Mutations in a nanobody designed against a bacterial ABM domain-containing protein

Target, the ABM domain-containing protein: MIERHVTFNVIPGKEKDFETLFKEEYSIAMSRQPGFGSVTLLKEHEKEAVYQMVIRFQSLETAAAWRDPADQKALSPKIKALYKESTVQVYEVITQKIAS

Starting nanobody, numbered sequentially along the chain: QVQLVESGGGSVQAGGSLRLSCAASGSTSSIKVMGWFRQAPGKEREGVAALDTVTNYPYYADSVKGRFTVSLDNAKNTVYLQMNSLKPEDTALYYCAADTLNLGGYFFEDNYDYWGQGTQVTVSA

Structure prediction before any mutation:
């Protein structure tokens, strides 16, 4: 199980557009990918325009796969228009405990 | 801004080997994926290999698996494509490309922001 953390410095004034794109397009397209686990959008507490996408996949091989290339083609330019900088960290999930 | 310069193309006989290089300069820390594409005469450009620069995990098109190897020299900001057991079908103009986001879809050329000018590979029977 792999988890990618992508931190975005969103262009000031485009925060709503970024959140909407994630909710209505990106998260839906990602949920169709083979090996998809989950995706979450976080906003850094007490900071404007600093977001993190947290994406969980079964493996590095499945993290690269898109089921529908048309979804990928539509999303990448839209996302790239909304942020200034991004950084990425990739983790192996060692353990998880979820409230019951 | 990123500039990409390919080198190492040339002519070889079938069964031969070549190593392509792609030197990146400029804002190279923004690069999340380095990709190799090729275009044969009269055909659409297709993905060949890609390297996730964060994980160093490689991806290959089925037609080149086991013959081609992609690798990265971080100190030189240079990605390599080692091409072994070359076939006439590998004849193409080879392009290096860089993606600053990495949504996956490593062989979708529209994901790549920066492109080199290409280096010719010719494989004779």
């Amino acid at each position: 199980m792999i988890e990618r953390h992508v931190t975005f410095n969103v262009i000031p004034g485009k925060e709503k557009d970024f959140e909407t794109l994630f909710k209505e397009e990106y998260s839906i397209a990602m949920s169709r990918q083979p090996g998809f686990g989950s995706v979450t959008l976080l906003k850094e507490h007490e900071k404007e325009a600093v977001y993190q996408m947290v994406i969980r996949f079964q493996s590095l091989e499945t993290a690269a796969a898109w089921r529908d290339p048309a979804d990928q083609k539509a999303l990448s330019p839209k996302i790239k228009a909304l942020y200034k900088e991004s950084t990425v960290q990739v983790y192996e999930v060692i353990t998880q405990k979820i409230a019951s | 801004q990123v500039q990409l310069v390919e080198s190492g193309g040339g002519s070889v006989q079938a069964g031969g080997s070549l190593r392509l290089s792609c030197a990146a300069s400029g804002s190279t820390s923004s690069i999340k994926v380095m990709g190799w594409f090729r275009q044969a005469p009269g055909k659409e450009r297709e993905g060949v290999a890609a390297l996730d620069t964060v994980t160093n995990y490689p991806y290959y098109a089925d037609s080149v698996k086991g013959r081609f190897t992609v690798s990265l020299d971080n100190a030189k900001n240079t990605v390599y494509l080692q091409m072994n057991s070359l076939k006439p079908e590998d004849t193409a103009l080879y392009y290096c490309a860089a993606d600053t986001l990495n949504l996956g879809g490593y062989f979708f050329e529209d994901n790549y922001d920066y492109w080199g000018q290409g280096t010719q590979v010719t494989v004779s029977a």

All structures and binding effects described here are computed predictions, not measurements.

1. T55V+E109S+N111D improves predicted binding over the starting nanobody and becomes the best design so far. In CDR3, Asp111 keeps the asparagine's hydrogen bond to target Gln72 and its backbone hydrogen bond to Lys80, and adds packing against Ser76. A negative charge may suit the nearby lysine, although no mutation is tested alone. In CDR2, Val55 meets target Leu60 and Val90 as threonine did, now with a wholly nonpolar side chain. Binder position 109 has no stable contact before or after.

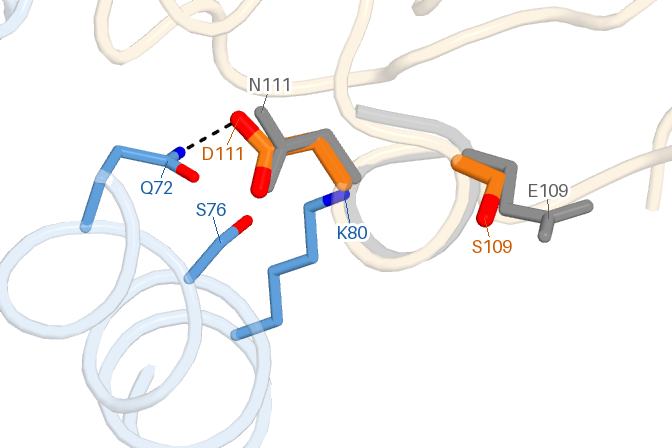
N111D and E109S with target Gln72, Ser76 and Lys80, showing old side chains in gray, new ones in orange and target residues in blue. Here and below, any dashes link polar atoms that lie close in one sampled model; some don't hold up in repeat predictions, and the text doesn't count them.

2. K32N+T100N greatly reduces predicted binding. In CDR1, Asn32 only grazes target Val88, against which the lysine packed. CDR3 Asn100 replaces threonine's faint contacts with a hydrogen bond to the backbone of target Ser86. However, the nanobody shifts and its Leu101 loses target Phe8, Ile79 and Lys80, which probably outweighs the new bond.

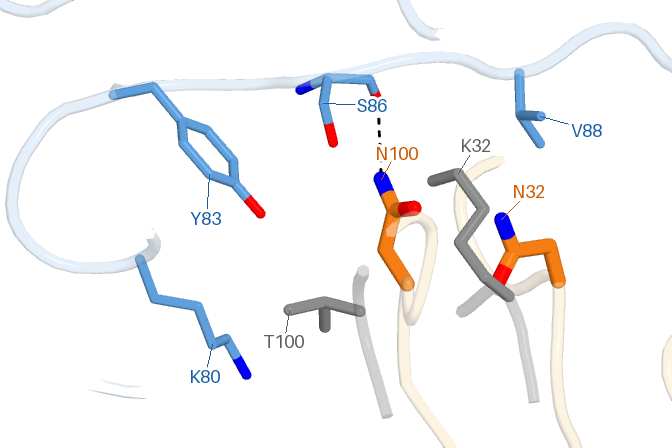
T100N and K32N with target Lys80, Tyr83, Ser86 and Val88.

3. T100F+G105E is predicted to be deleterious. Both CDR3 positions make only marginal contact before and after. Elsewhere, binder Leu103 loses target Leu75, while target Arg67 gains a salt bridge with binder Asp62 but also lies near the like charge of binder Lys65. These mixed changes offer no clear explanation.

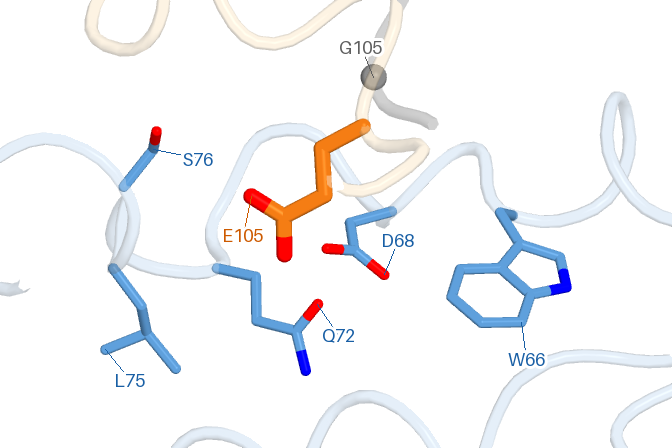
G105E with target Trp66, Gln72, Leu75 and Ser76.

4. With K32T+L103H+D111E, predicted binding is sharply reduced. In CDR3, His103 hydrogen-bonds to target Tyr26 but gives up leucine's packing against Leu75, Ser76 and Ile79, suggesting that a polar ring suits this largely hydrophobic patch poorly. Binder Glu111 hydrogen-bonds to target Ser76 instead of Gln72, and binder Thr32 retains the contact with target Val88.

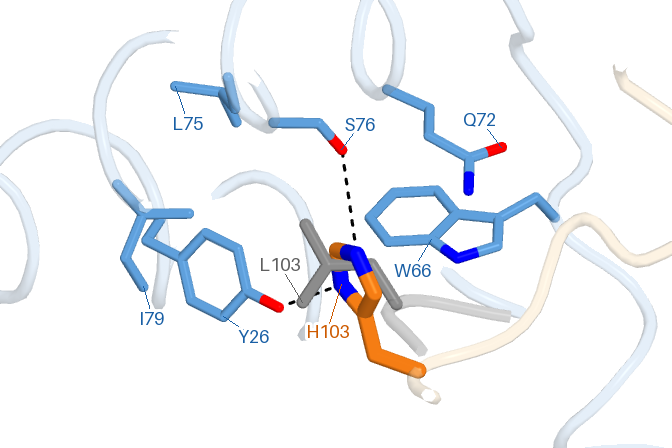
L103H with target Tyr26, Trp66, Leu75, Ser76 and Ile79.

5. T53L+T100N+F107T is predicted to be beneficial, and all three mutations are carried forward. CDR2 position 53 still has no stable contact, while CDR3 Asn100 and Thr107 only brush target Ser86 and Gln72, respectively. The gain may be indirect, because the nanobody repositions. Its Asn102 and Asp111 gain hydrogen bonds to target Arg4 and Ser76, and its Leu103 exchanges target Leu75 and Ser76 for Val6. T100N also appeared in mutant 2, so it does not decide the outcome by itself.

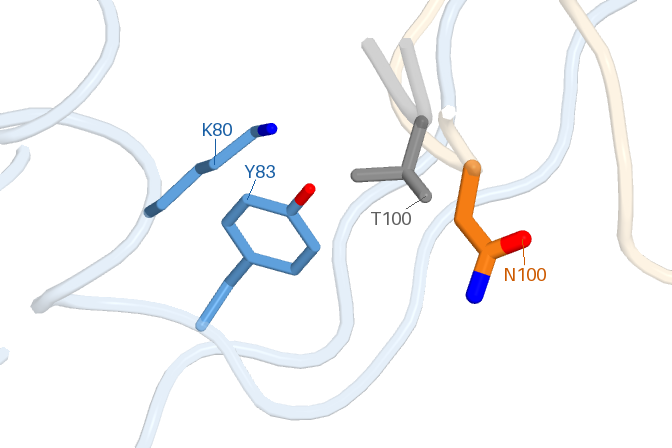
T100N with target Lys80 and Tyr83.

6. Y106I+D111M strongly reduces predicted binding relative to mutant 5, the best design so far. Binder Met111 keeps the backbone hydrogen bond to target Lys80 but loses the salt bridge to it and the hydrogen bond to Ser76. Removing the carboxylate is the likely cost, and new packing between CDR3 Ile106 and target Ala64 apparently cannot offset it.

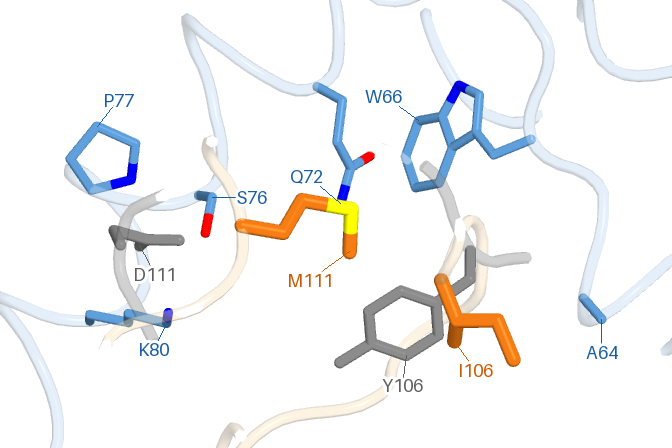
Y106I and D111M with target Ala64, Ser76 and Lys80.

7. Predicted binding is reduced for K32G+Y57W+Y106W. Binder Trp106 lies against target Tyr26, Trp66, Gln72, Leu75, Ser76 and Ile79, whereas the tyrosine made only glancing contact, and CDR2 Trp57 adds target Ala64. Binder Gly32, lacking a side chain, loses target Val88. The added packing brings no net benefit, and the contacts do not show why.

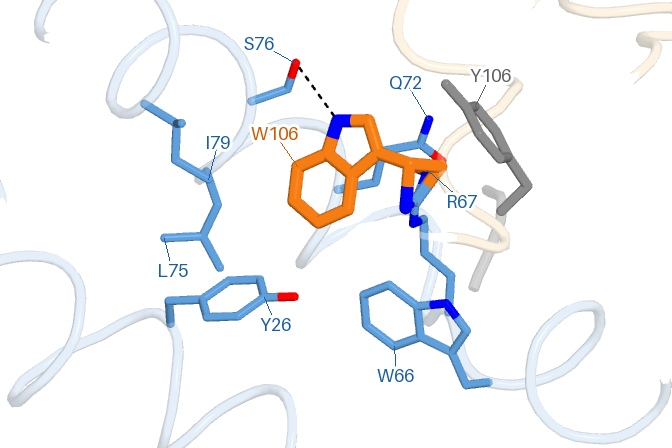
Y106W with target Tyr26, Trp66, Gln72, Leu75 and Ile79.

8. Y59W+N102D is predicted to be deleterious. CDR2 Trp59 rests on target Ala64 as the tyrosine did, and CDR3 Asp102 turns a hydrogen bond with target Arg4 into a salt bridge. These contacts look favorable and do not explain the result. Binder Asp52 already pairs with that arginine, so a second carboxylate may not repay the cost of shedding its water.

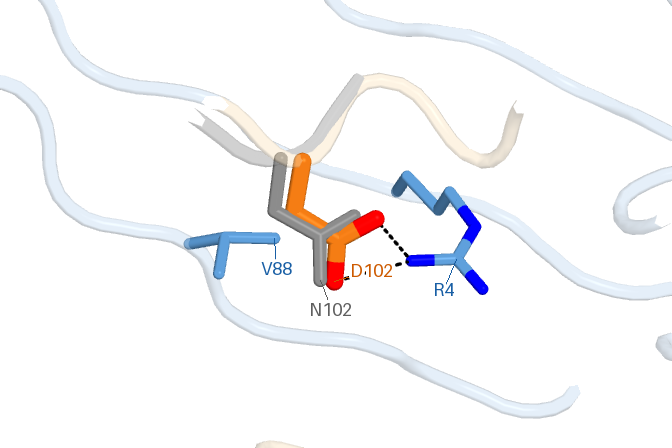
N102D with target Arg4 and Val88.

9. K32Q+N102L+Y112K causes a large reduction in predicted binding. Binder Leu102 has no polar side chain and hydrogen-bonds to target Arg4 only through the backbone. In CDR3, Lys112 loses the tyrosine's slight contact with target Lys80, while CDR1 Gln32 maintains packing against target Val88. Losing the amide and adding positive charge could both be unfavorable on this basic surface.

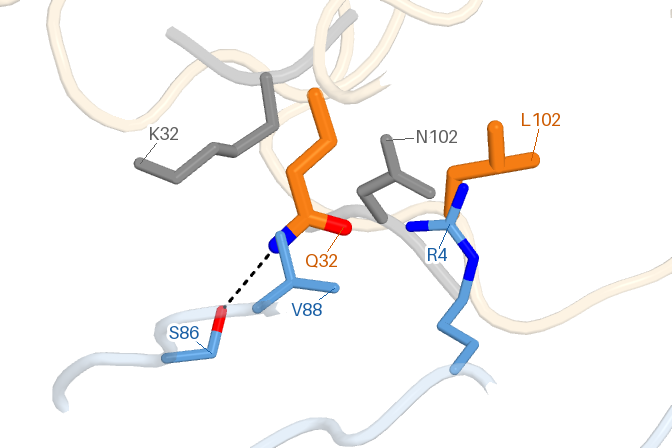
K32Q and N102L with target Arg4, Ser86 and Val88.

10. Y59V+D99Y+S109Y reduces predicted binding. In CDR3, Tyr99 hydrogen-bonds to target Gln72 and Ser76, and Tyr109 reaches target Pro69. However, target Lys80 loses its salt bridges to both binder Asp99 and Asp111, and the smaller CDR2 Val59 scarcely reaches target Ala64. The lost charge pairs probably matter more than the new contacts.

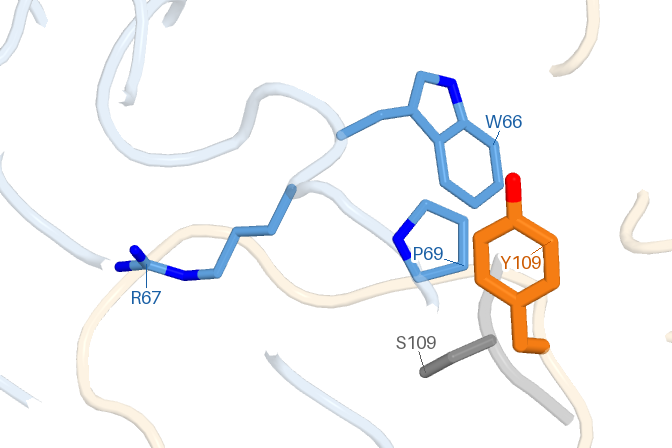
S109Y with target Trp66, Arg67 and Pro69, with the previous binder superimposed on the new pose.

11. G105F+D111Y is predicted to be strongly deleterious. CDR3 Phe105 packs against target Tyr26 and Gln72, whereas glycine made little contact. Binder Tyr111 retains only the backbone hydrogen bond to target Lys80. As in mutant 6, extra nonpolar contact seems a poor exchange for the aspartate's salt bridge and its hydrogen bond to target Ser76.

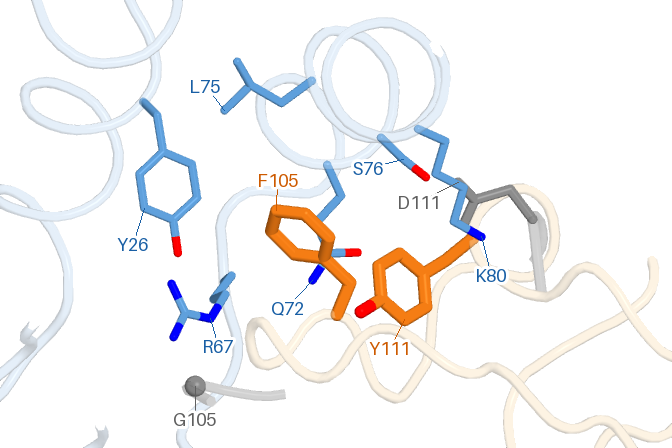
G105F and D111Y with target Tyr26, Gln72, Ser76 and Lys80, with the previous binder superimposed on the new pose.

12. For N100I+N102L+S109A, predicted binding is greatly reduced. Binder Leu102 leaves target Arg4 for Val6, Val88 and a backbone hydrogen bond to Arg67, and binder positions 100 and 109 lose their light contacts. The nanobody moves, separating its Asp52 from target Arg4 and its Leu101 from target Phe8. Together with mutant 9, this suggests that Asn102 helps seat CDR3 against the arginine.

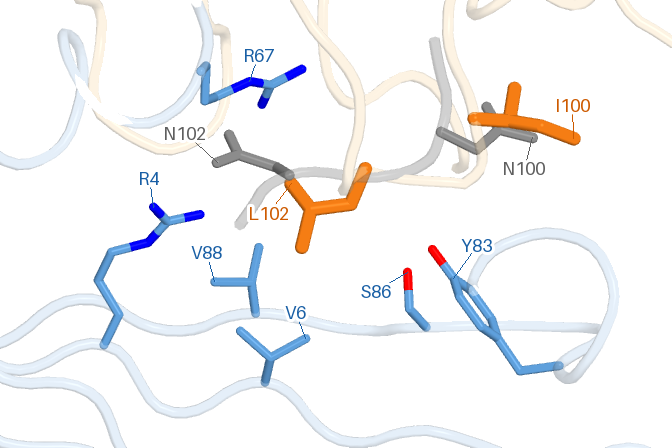
N102L and N100I with target Arg4, Val6, Arg67 and Val88.

13. Y57A+Y59P is predicted to be highly deleterious. The original CDR2 tyrosines cover target Leu60, Glu61 and Ala64 on a helix. The mutant cannot be placed reliably on the target, so its contacts are unknown. Removing both rings plausibly strips away this packing, and proline may also distort the binder's backbone.

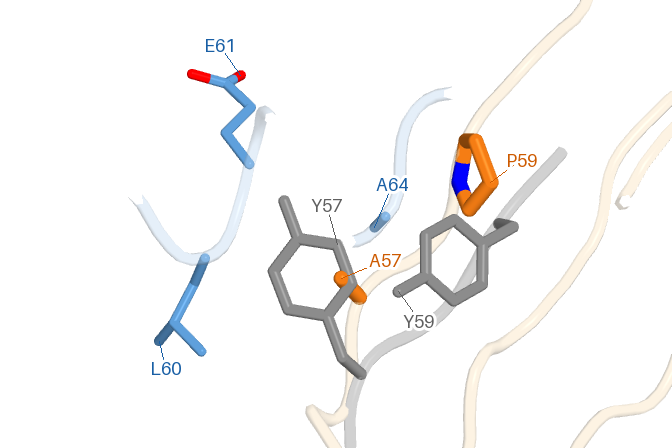
Y57A and Y59P with target Leu60, Glu61 and Ala64.

14. D52N+L103I+D111V markedly reduces predicted binding. Neutral Asn52 in CDR2 loses the salt bridge to target Arg4, and Val111 in CDR3 loses the one to target Lys80. Binder Ile103 keeps target Tyr26 but no longer reaches Val6 or Phe8. Both lost charge pairing and poorer hydrophobic fit may contribute, in shares that cannot be separated.

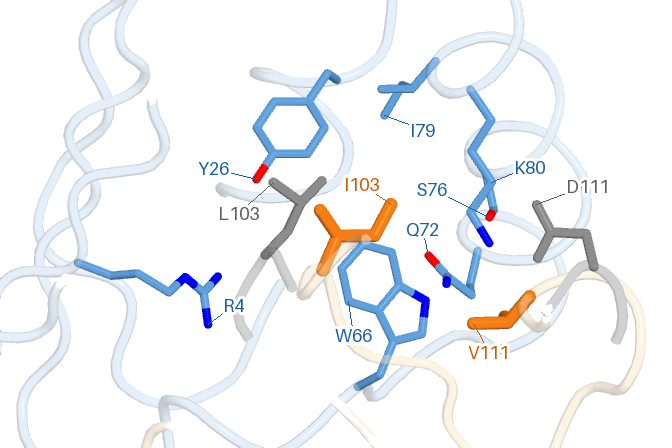
L103I and D111V with target Arg4, Tyr26, Gln72 and Lys80.

15. Predicted binding is much reduced by N100S+L103V+G104R. The binder's shorter Val103 retains target Val6 and Tyr26 but loses Phe8, while its Ser100 and Arg104 remain peripheral. The nanobody also shifts, breaking the salt bridge between its Asp111 and target Lys80. Replacing flexible glycine with bulky arginine may reshape CDR3, compounding the lost packing.

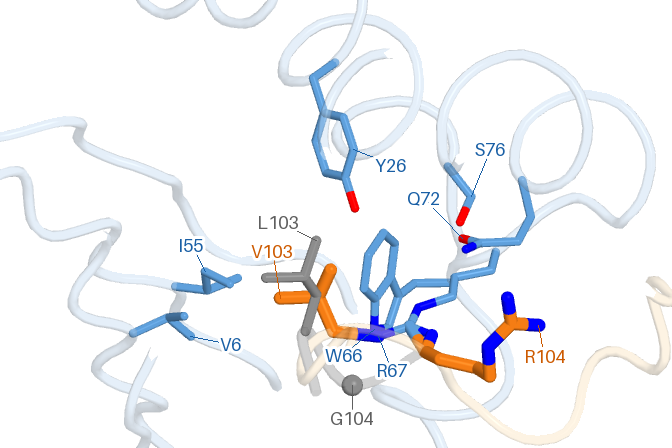
L103V and G104R with target Val6, Tyr26, Gln72 and Ser76.

16. L103P+S109V is predicted to be severely deleterious. No dependable model of the complex emerges, so the new contacts cannot be read. Binder Ser109 had only skimmed target Gln72 and Ser76, whereas binder Leu103 sat against target Val6, Phe8 and Tyr26. Proline, which removes that side chain and constrains the loop, is the likelier cause.

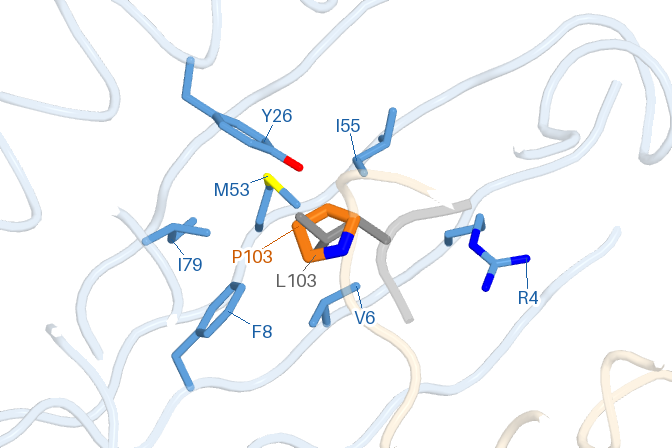
L103P with target Val6, Phe8, Tyr26 and Ile79.

17. With D52E+Y57F+Y112E, predicted binding is reduced. In CDR2, Glu52 preserves the salt bridge to target Arg4, and Phe57 keeps target Leu60 and Glu61 while adding Ala64. Binder Glu112 has no stable contact, and its neighbor Asp111 loses its hydrogen bond to target Ser76 and its packing against Lys80. That disturbance may account for the decline.

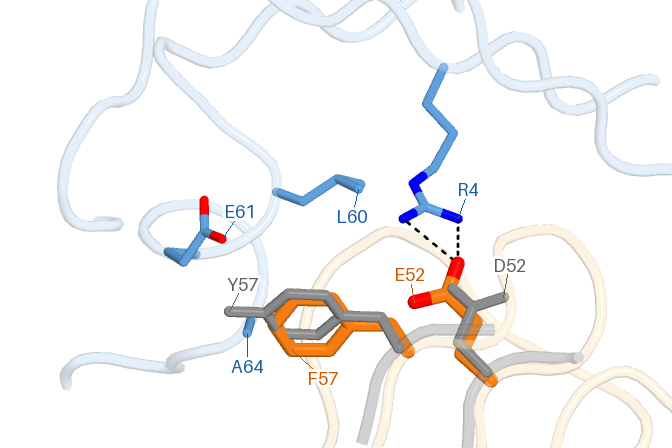
Y57F and D52E with target Arg4, Leu60, Glu61 and Ala64.

18. K32N+N100Q improves predicted binding, and both mutations are kept. Where binder Asn100 only grazed target Ser86, the longer Gln100 packs against target Glu85 and Ser86 and hydrogen-bonds to the latter's backbone. Binder Asn32 loosens contact with target Val88, but binder Leu101 regains target Ile79. Mutant 2 formed a similar hydrogen bond while losing Leu101 packing, so glutamine's extra reach may allow both at once, although the two designs also differ elsewhere.

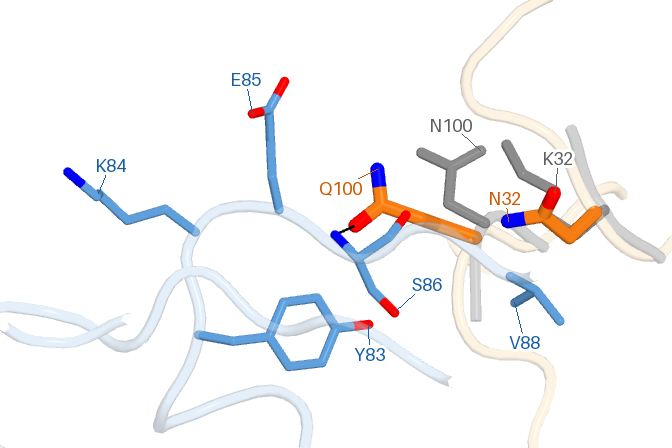
N100Q and K32N with target Glu85, Ser86 and Val88.

Mutant 18 is the best design overall, with a confidently modelled interface and greatly improved predicted binding over the start. It carries K32N+T53L+T55V+T100Q+F107T+E109S+N111D, accumulated through mutants 1, 5 and 18.

Final nanobody: QVQLVESGGGSVQAGGSLRLSCAASGSTSSINVMGWFRQAPGKEREGVAALDLVVNYPYYADSVKGRFTVSLDNAKNTVYLQMNSLKPEDTALYYCAADQLNLGGYTFSDDYDYWGQGTQVTVSA

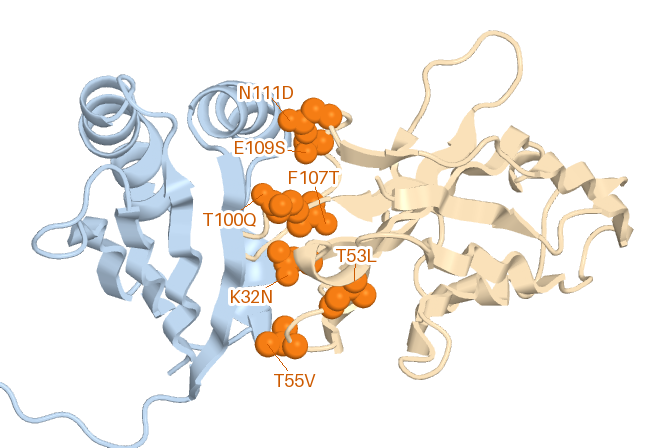
The final complex, with the target in pale blue, the binder in pale orange and side chains that differ from the start as orange spheres.

The predictions favor a binder that pairs with the target's positive charges and fills the adjoining hydrophobic patch, although every preference is inferred from combined mutations. Target Lys80 is met by binder Asp99, Asp111 and Asp113, with the short carboxylate at 111 faring best among the residues tried there. Target Arg4 is best served by binder Asp52 and the neutral amide of Asn102. Binder Leu101 packs against target Phe8, Ile79, Lys80 and Tyr83, and binder Leu103 against target Val6 and Tyr26. Around this core, the predictions favor small nonpolar side chains at binder positions 54 and 55, over target Leu60, Val88 and Val90, and tyrosines at 57 and 59, along the helix bearing target Ala64. They also favor a long amide at binder position 100 that reaches the backbone of target Ser86.

The changes to avoid are replacements of binder Leu103 or Asp111, all of which accompany large predicted losses, along with leucine at 102 and removal of both CDR2 tyrosines. Mutants that enlarge binder Gly104, Gly105 or Tyr106 are also predicted to bind less well, even when they add contacts.